Q: The target is a bacterial type II toxin-antitoxin system RelE/ParE family toxin: MWRVVDHPDAAVEYRRLDAREAVAVDNAIAKLALLGPSLPYPHSSAVRSAEKLRELRPRGGRSITRALYRQFGEVFVVGAYGPEAQHDRKGFAKACRDAELRLNQIEE

The starting nanobody, numbered sequentially, is: QVQLVESGGGLVQPGGSLRLSCAASGIIGVVLLMGWYRQAPGKQRELVARSLSPSSLEYADSVKGRFTISRDNDKSTVYLQMNSLKPEDTAVYYCNIRNYDSSIGLVKHSWGQGTQVTVSS

Predicted complex (target, then binder):
Amino acid sequence: MWRVVDHPDAAVEYRRLDAREAVAVDNAIAKLALLGPSLPYPHSSAVRSAEKLRELRPRGGRSITRALYRQFGEVFVVGAYGPEAQHDRKGFAKACRDAELRLNQIEE
Amino acid sequence: QVQLVESGGGLVQPGGSLRLSCAASGIIGVVLLMGWYRQAPGKQRELVARSLSPSSLEYADSVKGRFTISRDNDKSTVYLQMNSLKPEDTAVYYCNIRNYDSSIGLVKHSWGQGTQVTVSS
């Protein structure tokens, strides 16, 4: 079983999610913890504009929320929570940039 | 290591009450969020109640007015008071905590192993 943790700034974003979206995210995190790097599409996908950043997709992508994460050894760190791209293109781009900045500060 | 142990589940008749407890140990740093979730057989886990702060509580619509989340200030224990129980409340109940772990500078997610609640006549 893989460990999944949040960057502190991502945890603030998580707290802003309404309850229904928060549960969807928690269920997606549980799948990531179970399957780790083997978590397949549609539950996870690479973020094309960002090196080593992955998009966690609650409800197989039907949720309006995404968690942006990266693997550090045996641990996954969520760097940001934000909207999915088709719902809010600018919000998704911001979430990806925020995740990269936060995650690049973490040393393995 | 954070460890969460739920207790207080059991068999109860419709209309009855139960008080669930979640005893937390090994917490380092600030608890940012705590909550109760439940999962019935064949269904997805759903939120029951969560505390975002002492003044910001959220409840599932199906339990509002019947369930109350609270915390023991003297101990790291989270409670769920469950009144007017219905057969539809039958599930395994889990507690969840997110805490800032100052030793690693990250926020950990912790789940208990669950306690069974069964409401049947």
């Amino acid at each position: 079983m893989w460990r999944v943790v949040d960057h502190p700034d991502a945890a603030v974003e998580y707290r802003r999610l309404d309850a229904r979206e928060a549960v969807a995210v928690d269920n997606a995190i549980a799948k990531l913890a179970l399957l780790g790097p083997s978590l397949p599409y549609p539950h996870s996908s690479a973020v094309r504009s960002a090196e080593k950043l992955r998009e966690l997709r609650p409800r197989g992508g039907r949720s309006i929320t995404r968690a942006l994460y990266r693997q550090f050894g045996e641990v996954f760190v969520v760097g940001a929570y934000g909207p999915e791209a088709q719902h809010d293109r600018k919000g998704f781009a911001k979430a990806c940039r925020d995740a990269e900045l936060r995650l690049n500060q973490i040393e393995e | 290591q954070v460890q969460l142990v739920e207790s207080g589940g059991g068999l109860v008749q419709p209309g009855g009450s139960l008080r669930l407890s979640c005893a937390a140990s090994g917490i380092i740093g600030v608890v940012l969020l705590m909550g109760w979730y439940r999962q019935a057989p064949g269904k997805q886990r759903e939120l029951v109640a969560r505390s975002l702060s002492p003044s910001s509580l959220e409840y599932a619509d199906s339990v509002k007015g019947r369930f109350t989340i609270s915390r023991d200030n003297d101990k790291s224990t989270v409670y769920l008071q469950m009144n007017s129980l219905k057969p539809e409340d039958t599930a395994v109940y889990y507690c969840n905590i997110r805490n800032y772990d100052s030793s690693i500078g990250l926020v950990k997610h912790s789940w208990g192993q669950g306690t069974q609640v069964t409401v049947s006549s």

A: All structures and binding effects here are computed, and none has been measured.

Q: The first round is L52Y, in CDR2, where the binder's Leu52 backbone hydrogen-bonds to target Arg15. True or false: predicted binding weakens.

A: True, it is predicted to weaken. Tyr52 rests against Arg15 but loses the hydrogen bond, perhaps because the ring shifts the backbone. Leu52 stays.

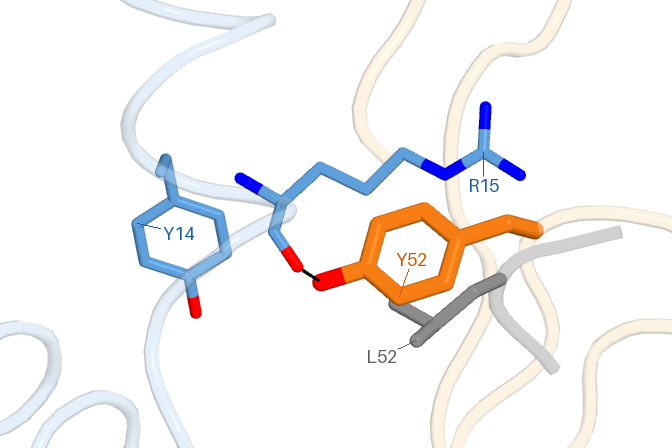
L52Y near target Tyr14 and Arg15, with the old side chain gray, the new orange and target residues blue. Throughout, dashed lines are the polar contacts of just the one model drawn; the text goes by what most predictions agree on, which may be fewer bonds.

Q: In CDR3, Leu106 packs against target Val5 and Val77. How should L106D rank against the working design?

A: Far below it in predicted binding, with no reliable pose. Burying a charge against two valines is probably costly.

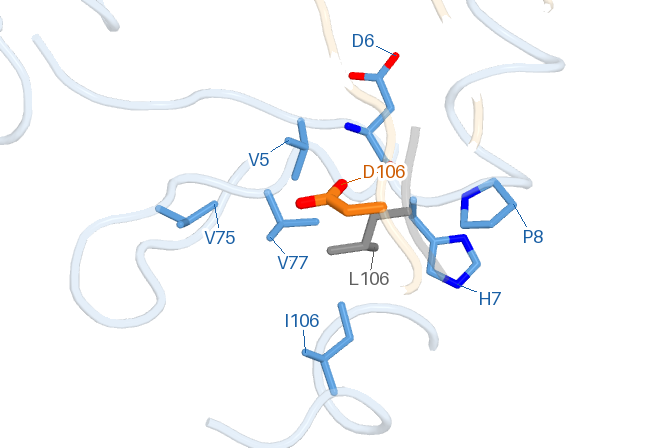
L106D overlaid on the earlier pose, near target Val5 and Val77.

Q: Lys108, also in CDR3, lies near the target's similarly charged Arg3. Is K108Y a stronger binder?

A: No, it is modelled as weaker. Tyr108 removes the repulsion and contacts target Arg3 and Val5, but its ring may be too bulky here.

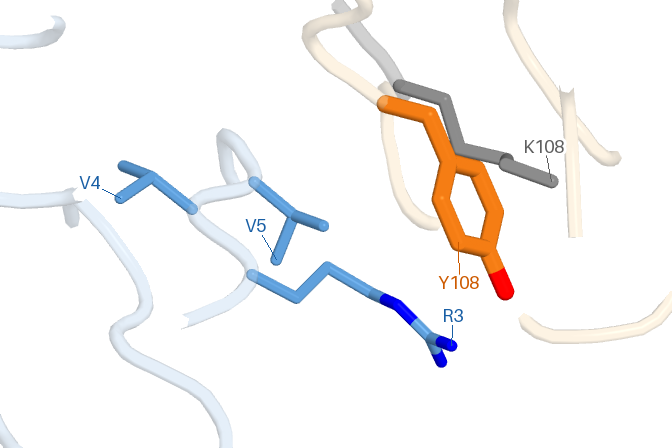
K108Y beside target Arg3, Val4 and Val5.

Q: In CDR1, Leu32 grazes target Ala11 and Arg15, while Leu33 sits on target Tyr14. True or false: L32I with L33R weakens predicted binding.

A: True, it is predicted to be far weaker, with no dependable pose. A charge replacing the greasy contact with Tyr14 could be responsible, but neither mutation is tried alone.

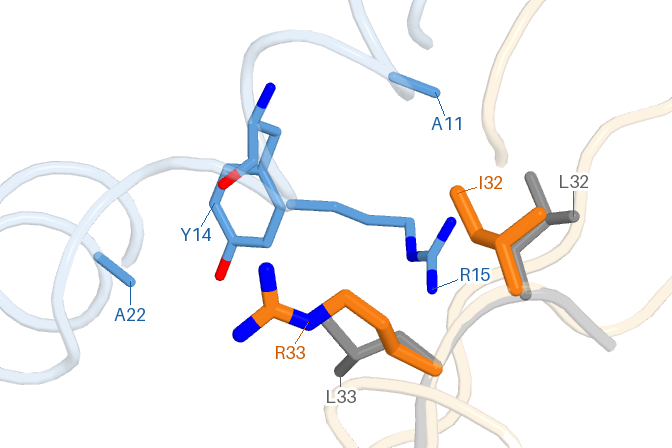
L32I and L33R overlaid on the earlier pose, near target Ala11, Tyr14 and Arg15.

Q: Where should L106E rank, replacing the leucine on target Val5 and Val77?

A: Far below the working design in the predictions, and without a trustworthy pose. A longer acid probably suits the valines no better.

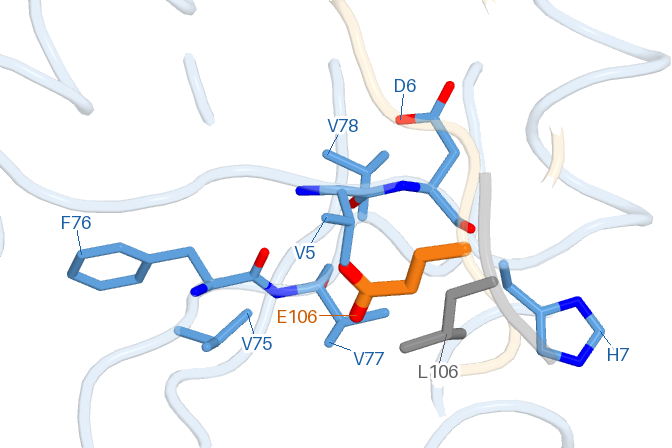
L106E overlaid on the earlier pose, near target Val5 and Val77.

Q: Does L106W, putting a ring where leucine meets those valines, bind more strongly?

A: No, it is predicted to be far weaker, and the model cannot place it confidently. Tryptophan is hydrophobic, but likely too large for this spot.

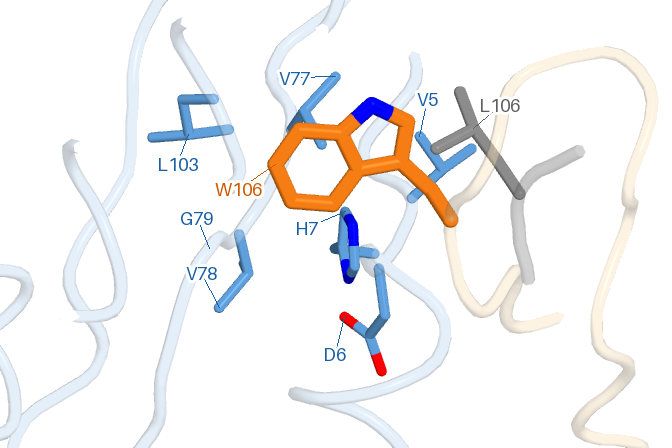
L106W overlaid on the earlier pose, near target Val5 and Val77.

Q: Ser53 in CDR2 has no steady target contact. True or false: S53Y lowers predicted affinity.

A: True, the computed affinity falls. The Tyr53 backbone hydrogen-bonds to target Arg15, but binder Leu47, Arg50 and His109 lose contacts with target Ala19, Leu17 and Ile29, respectively. The ring may nudge the whole binder aside.

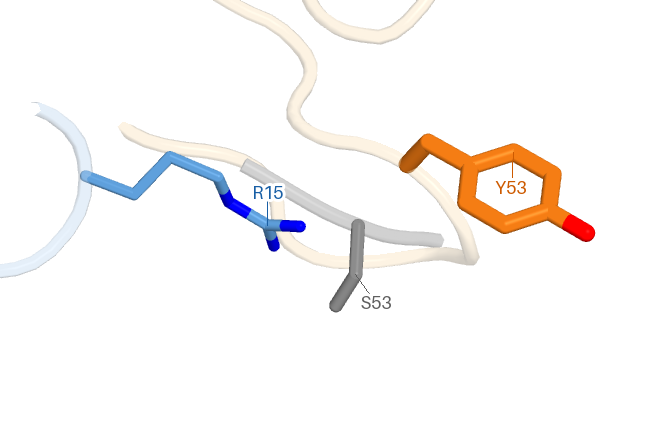
S53Y beside target Arg15.

Q: Glu58 in CDR2 only brushes target Ala19. How should E58F rank?

A: Far below the working design in predicted binding, with no convincing pose. So faint an original contact does not explain the drop.

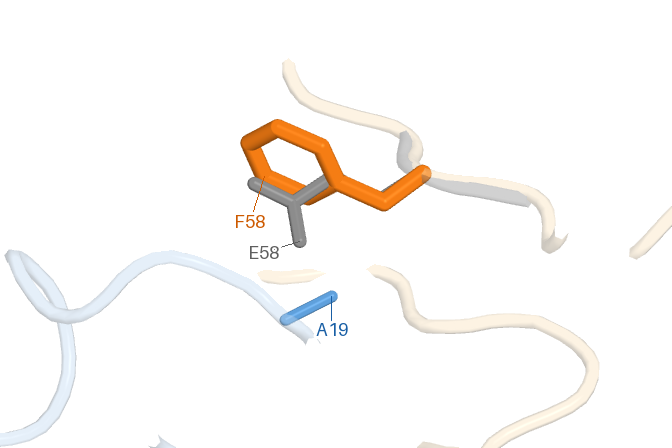
E58F overlaid on the earlier pose, near target Ala19.

Q: Leu33 rests on target Tyr14, and Leu106 on target Val5 and Val77. Is L33F with L106W stronger?

A: No, it is modelled as far weaker, and its placement is uncertain. L106W does that alone, so Phe33 cannot be judged.

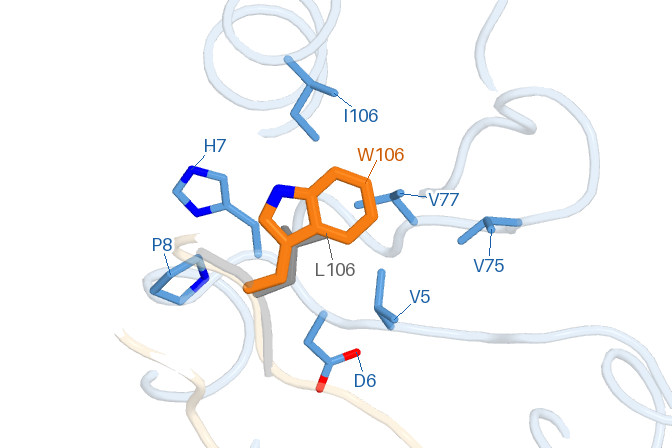
L106W near target Val5 and Val77.

Q: Leu32 skims target Ala11 and Arg15. His109 in CDR3 contacts target Val4, Val5, Asp6 and Ile29, hydrogen-bonding to Asp6. True or false: L32W with H109I weakens predicted binding.

A: False, the prediction barely shifts. Trp32 meets target Ala11 and Val12, Ile109 keeps Val5 and Ile29, and binder Arg98 gains a hydrogen bond to target Tyr14. These gains may offset the lost Asp6 bond. Neither mutation is kept.

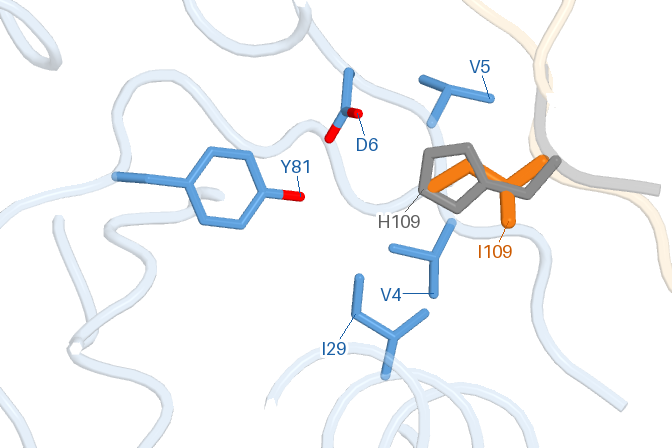
H109I near target Val5, Asp6 and Ile29.

Q: Ser53 lacks a steady contact, and Tyr100 in CDR3 leans on target Pro8. Where should S53R with Y100W rank?

A: Far below the working design in computed binding, with no reliable pose. Both side chains grow, so crowding is plausible, but either could be responsible.

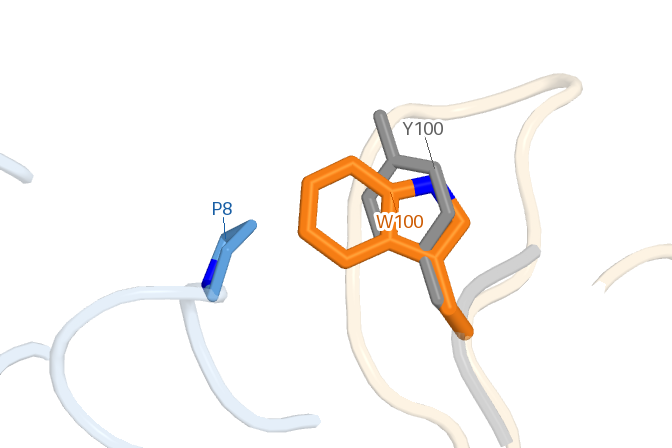
Y100W beside target Pro8.

Q: Is K108T, replacing the lysine near target Arg3, a stronger binder?

A: Yes, it is predicted to be stronger, and becomes the working design. Thr108 hardly touches target Arg3 and Val5, so the gain likely comes from removing repulsion without adding tyrosine's bulk.

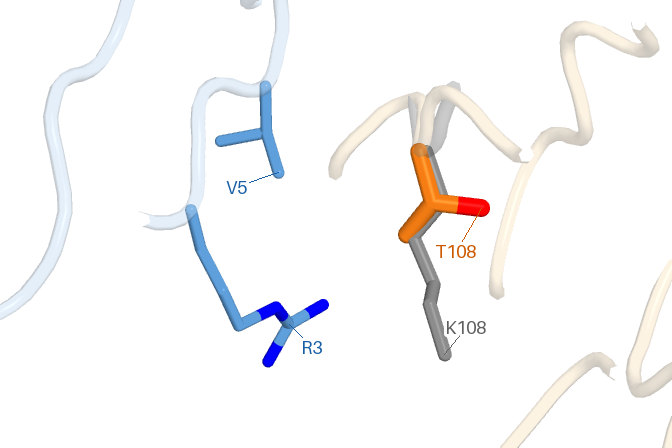
K108T beside target Arg3 and Val5.

Q: Given Thr108's light touch on target Arg3 and Val5, true or false: T108L weakens predicted binding.

A: False, it is predicted to change little. Leu108 grazes target Val5, while binder Arg98 loses a hydrogen bond to target Tyr81 and His109 leaves target Ile29. A neutral, non-aromatic side chain seems sufficient. Thr108 stays.

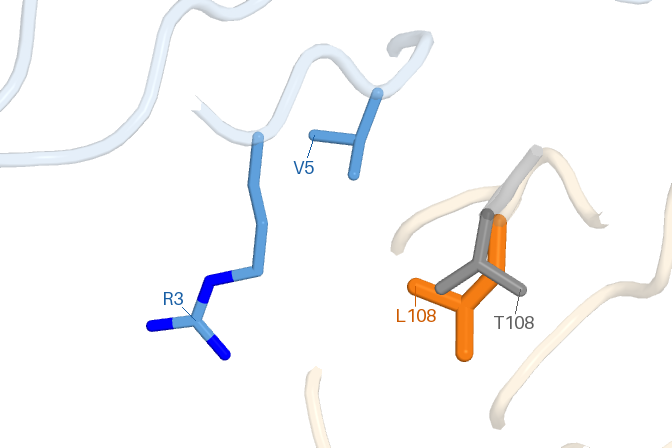
T108L beside target Arg3 and Val5.

Q: Ser56 in CDR2 has no lasting contact, and Leu106 sits on target Val5 and Val77. How should S56R with L106M rank?

A: Above the working design in predicted binding, so both carry forward. Arg56 hydrogen-bonds to the backbone of target Arg15, and Met106 keeps both valines while reaching target Ile106. Binder Arg98 loses its bond to target Tyr81. Either new contact could explain the gain.

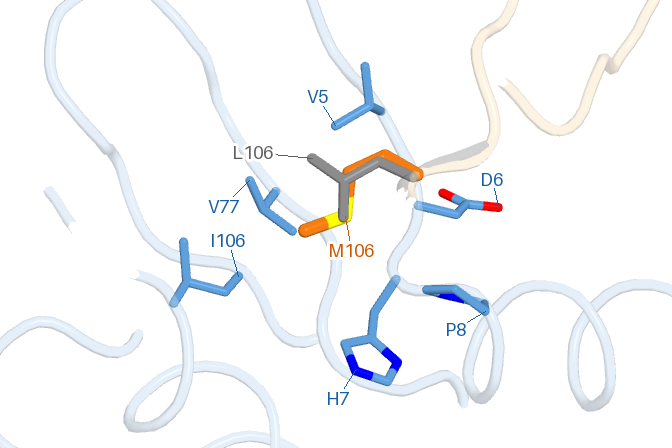
L106M near target Val5, Val77 and Ile106.

Q: With Arg56 bonded to the target's Arg15 backbone, is R56K stronger?

A: No, it is modelled as equivalent. Lys56 makes no steady contact, suggesting that this bond contributes little. Arg56 remains.

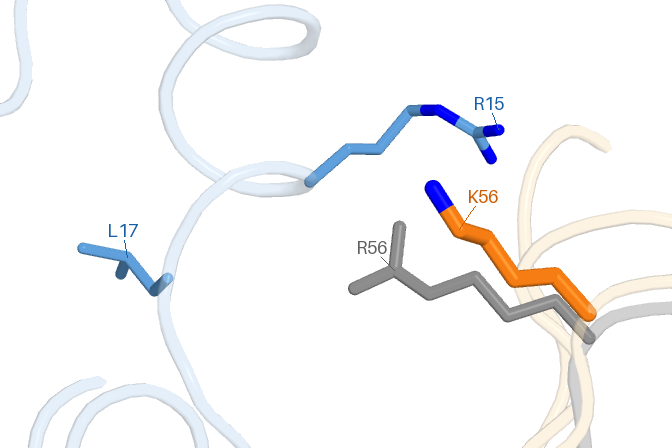
R56K near target Arg15 and Leu17.

Q: The Leu32 backbone now hydrogen-bonds to target Arg15. His109 still contacts target Val4, Val5 and Ile29 and bonds to Asp6. True or false: L32G with H109Q weakens predicted binding.

A: False, the computed binding hardly moves. Gly32 only brushes Arg15, and Gln109 only Val4 and Ile29, while binder Leu52 settles against Arg15. Both positions appear tolerant, at least when changed together. The working design is unchanged.

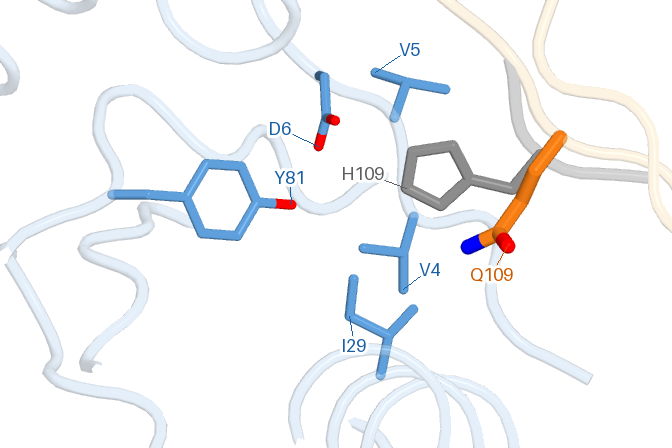
H109Q near target Val4, Asp6 and Ile29.

Q: Arg50 in CDR2 now lightly touches target Tyr14, Leu17, Asp18, Ala19 and Ala22. Where should R50D rank?

A: Far below the working design in predicted binding. Asp50 lies near target Asp26, and repulsion probably displaces the binder. Framework Tyr37 loses its hydrogen bond to Asp26, and His109 its packing on target Val5 and Asp6. The framework instead meets target Asn27, Ala30 and Lys31.

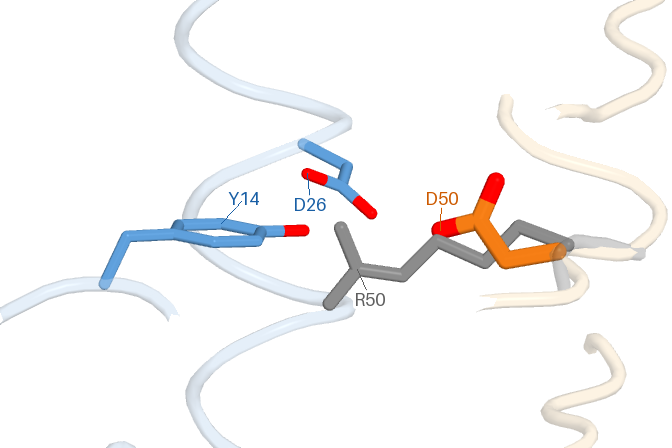
R50D near target Tyr14 and Asp26, with the old binder overlaid on the new pose.

Q: Arg98 in CDR3 forms salt bridges with target Asp6 and Asp26 and lies against Tyr14. Is R98H stronger?

A: Yes, it is predicted to be stronger, and carries forward. His98 keeps Tyr14 but gives up both salt bridges. Binder Leu32 gains packing on target Arg15, Tyr37 on Val23, and Leu47 moves from Val23 to Ala19. Binder Leu52 loses its bond to Arg15, and His109 its contact with Val4. The contacts do not clearly explain the gain, though histidine may be cheaper to bury.

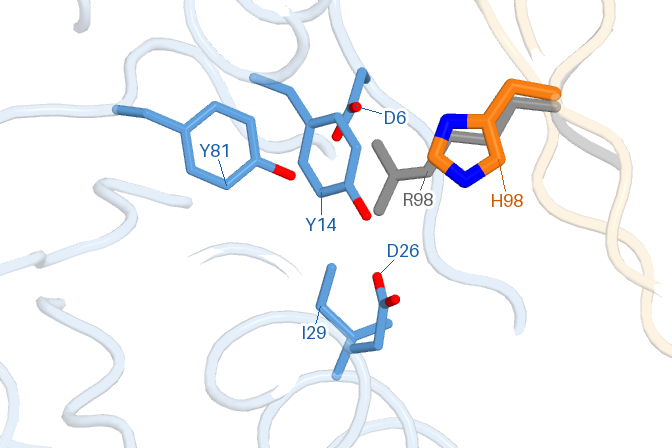
R98H near target Asp6, Tyr14 and Asp26.

Q: Met106 touches target Val5, Val77 and Ile106. True or false: M106L weakens predicted binding.

A: False, the prediction is about level. Leu106 keeps the valines but loses Ile106, and binder Val107 gains packing on target Asp6. The extra reach seems dispensable here. Met106 stays.

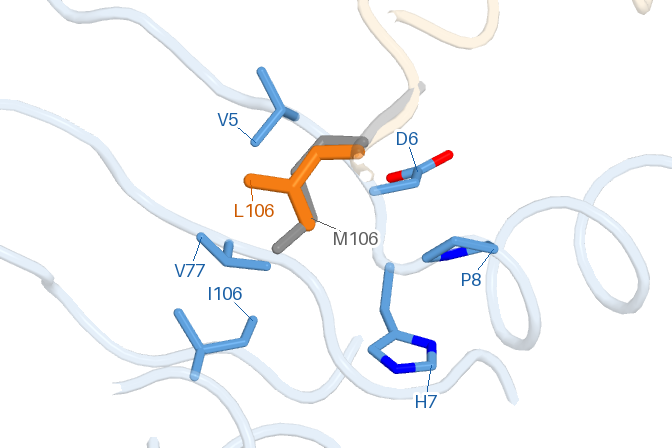
M106L near target Val5, Val77 and Ile106.

Q: Which design comes out best overall?

A: The one carrying S56R, R98H, L106M and K108T, with a confidently modelled interface and far better predicted binding than the start: QVQLVESGGGLVQPGGSLRLSCAASGIIGVVLLMGWYRQAPGKQRELVARSLSPSRLEYADSVKGRFTISRDNDKSTVYLQMNSLKPEDTAVYYCNIHNYDSSIGMVTHSWGQGTQVTVSS

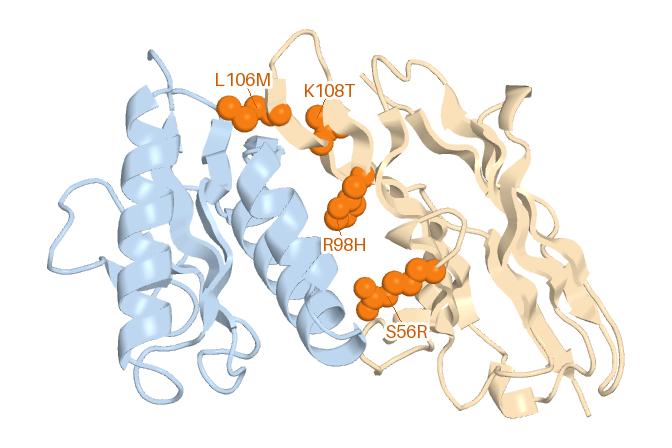
The final complex, with the target pale blue, the binder pale orange and side chains that differ from the start as orange spheres.

Q: What does this target want from a binder?

A: The predictions favor leucine or methionine at binder position 106, against target Val5 and Val77. Beside it, binder Val107 pairs backbone to backbone with target Asp6, to which His109 also hydrogen-bonds. Position 108 does best with neutral threonine or leucine near target Arg3, and histidine outranks arginine at 98, against target Tyr14.

Along the target's helices, binder Leu33 rests on Tyr14, Leu32 and Leu52 on Arg15, and Tyr100 on Pro8, while Arg50 bonds to the Leu17 backbone. Framework Tyr37, Leu47 and Trp111 cover target Ala19, Val23 and Asp26, although they are never varied. Binder position 56 accepts either arginine or lysine, and 32 and 109 appear tolerant.

The predictions argue against acids or tryptophan at binder position 106, aspartate at 50, lysine or tyrosine at 108, tyrosine at 52 or 53, and phenylalanine at 58. They favor fit and compatible charge over simply adding contacts.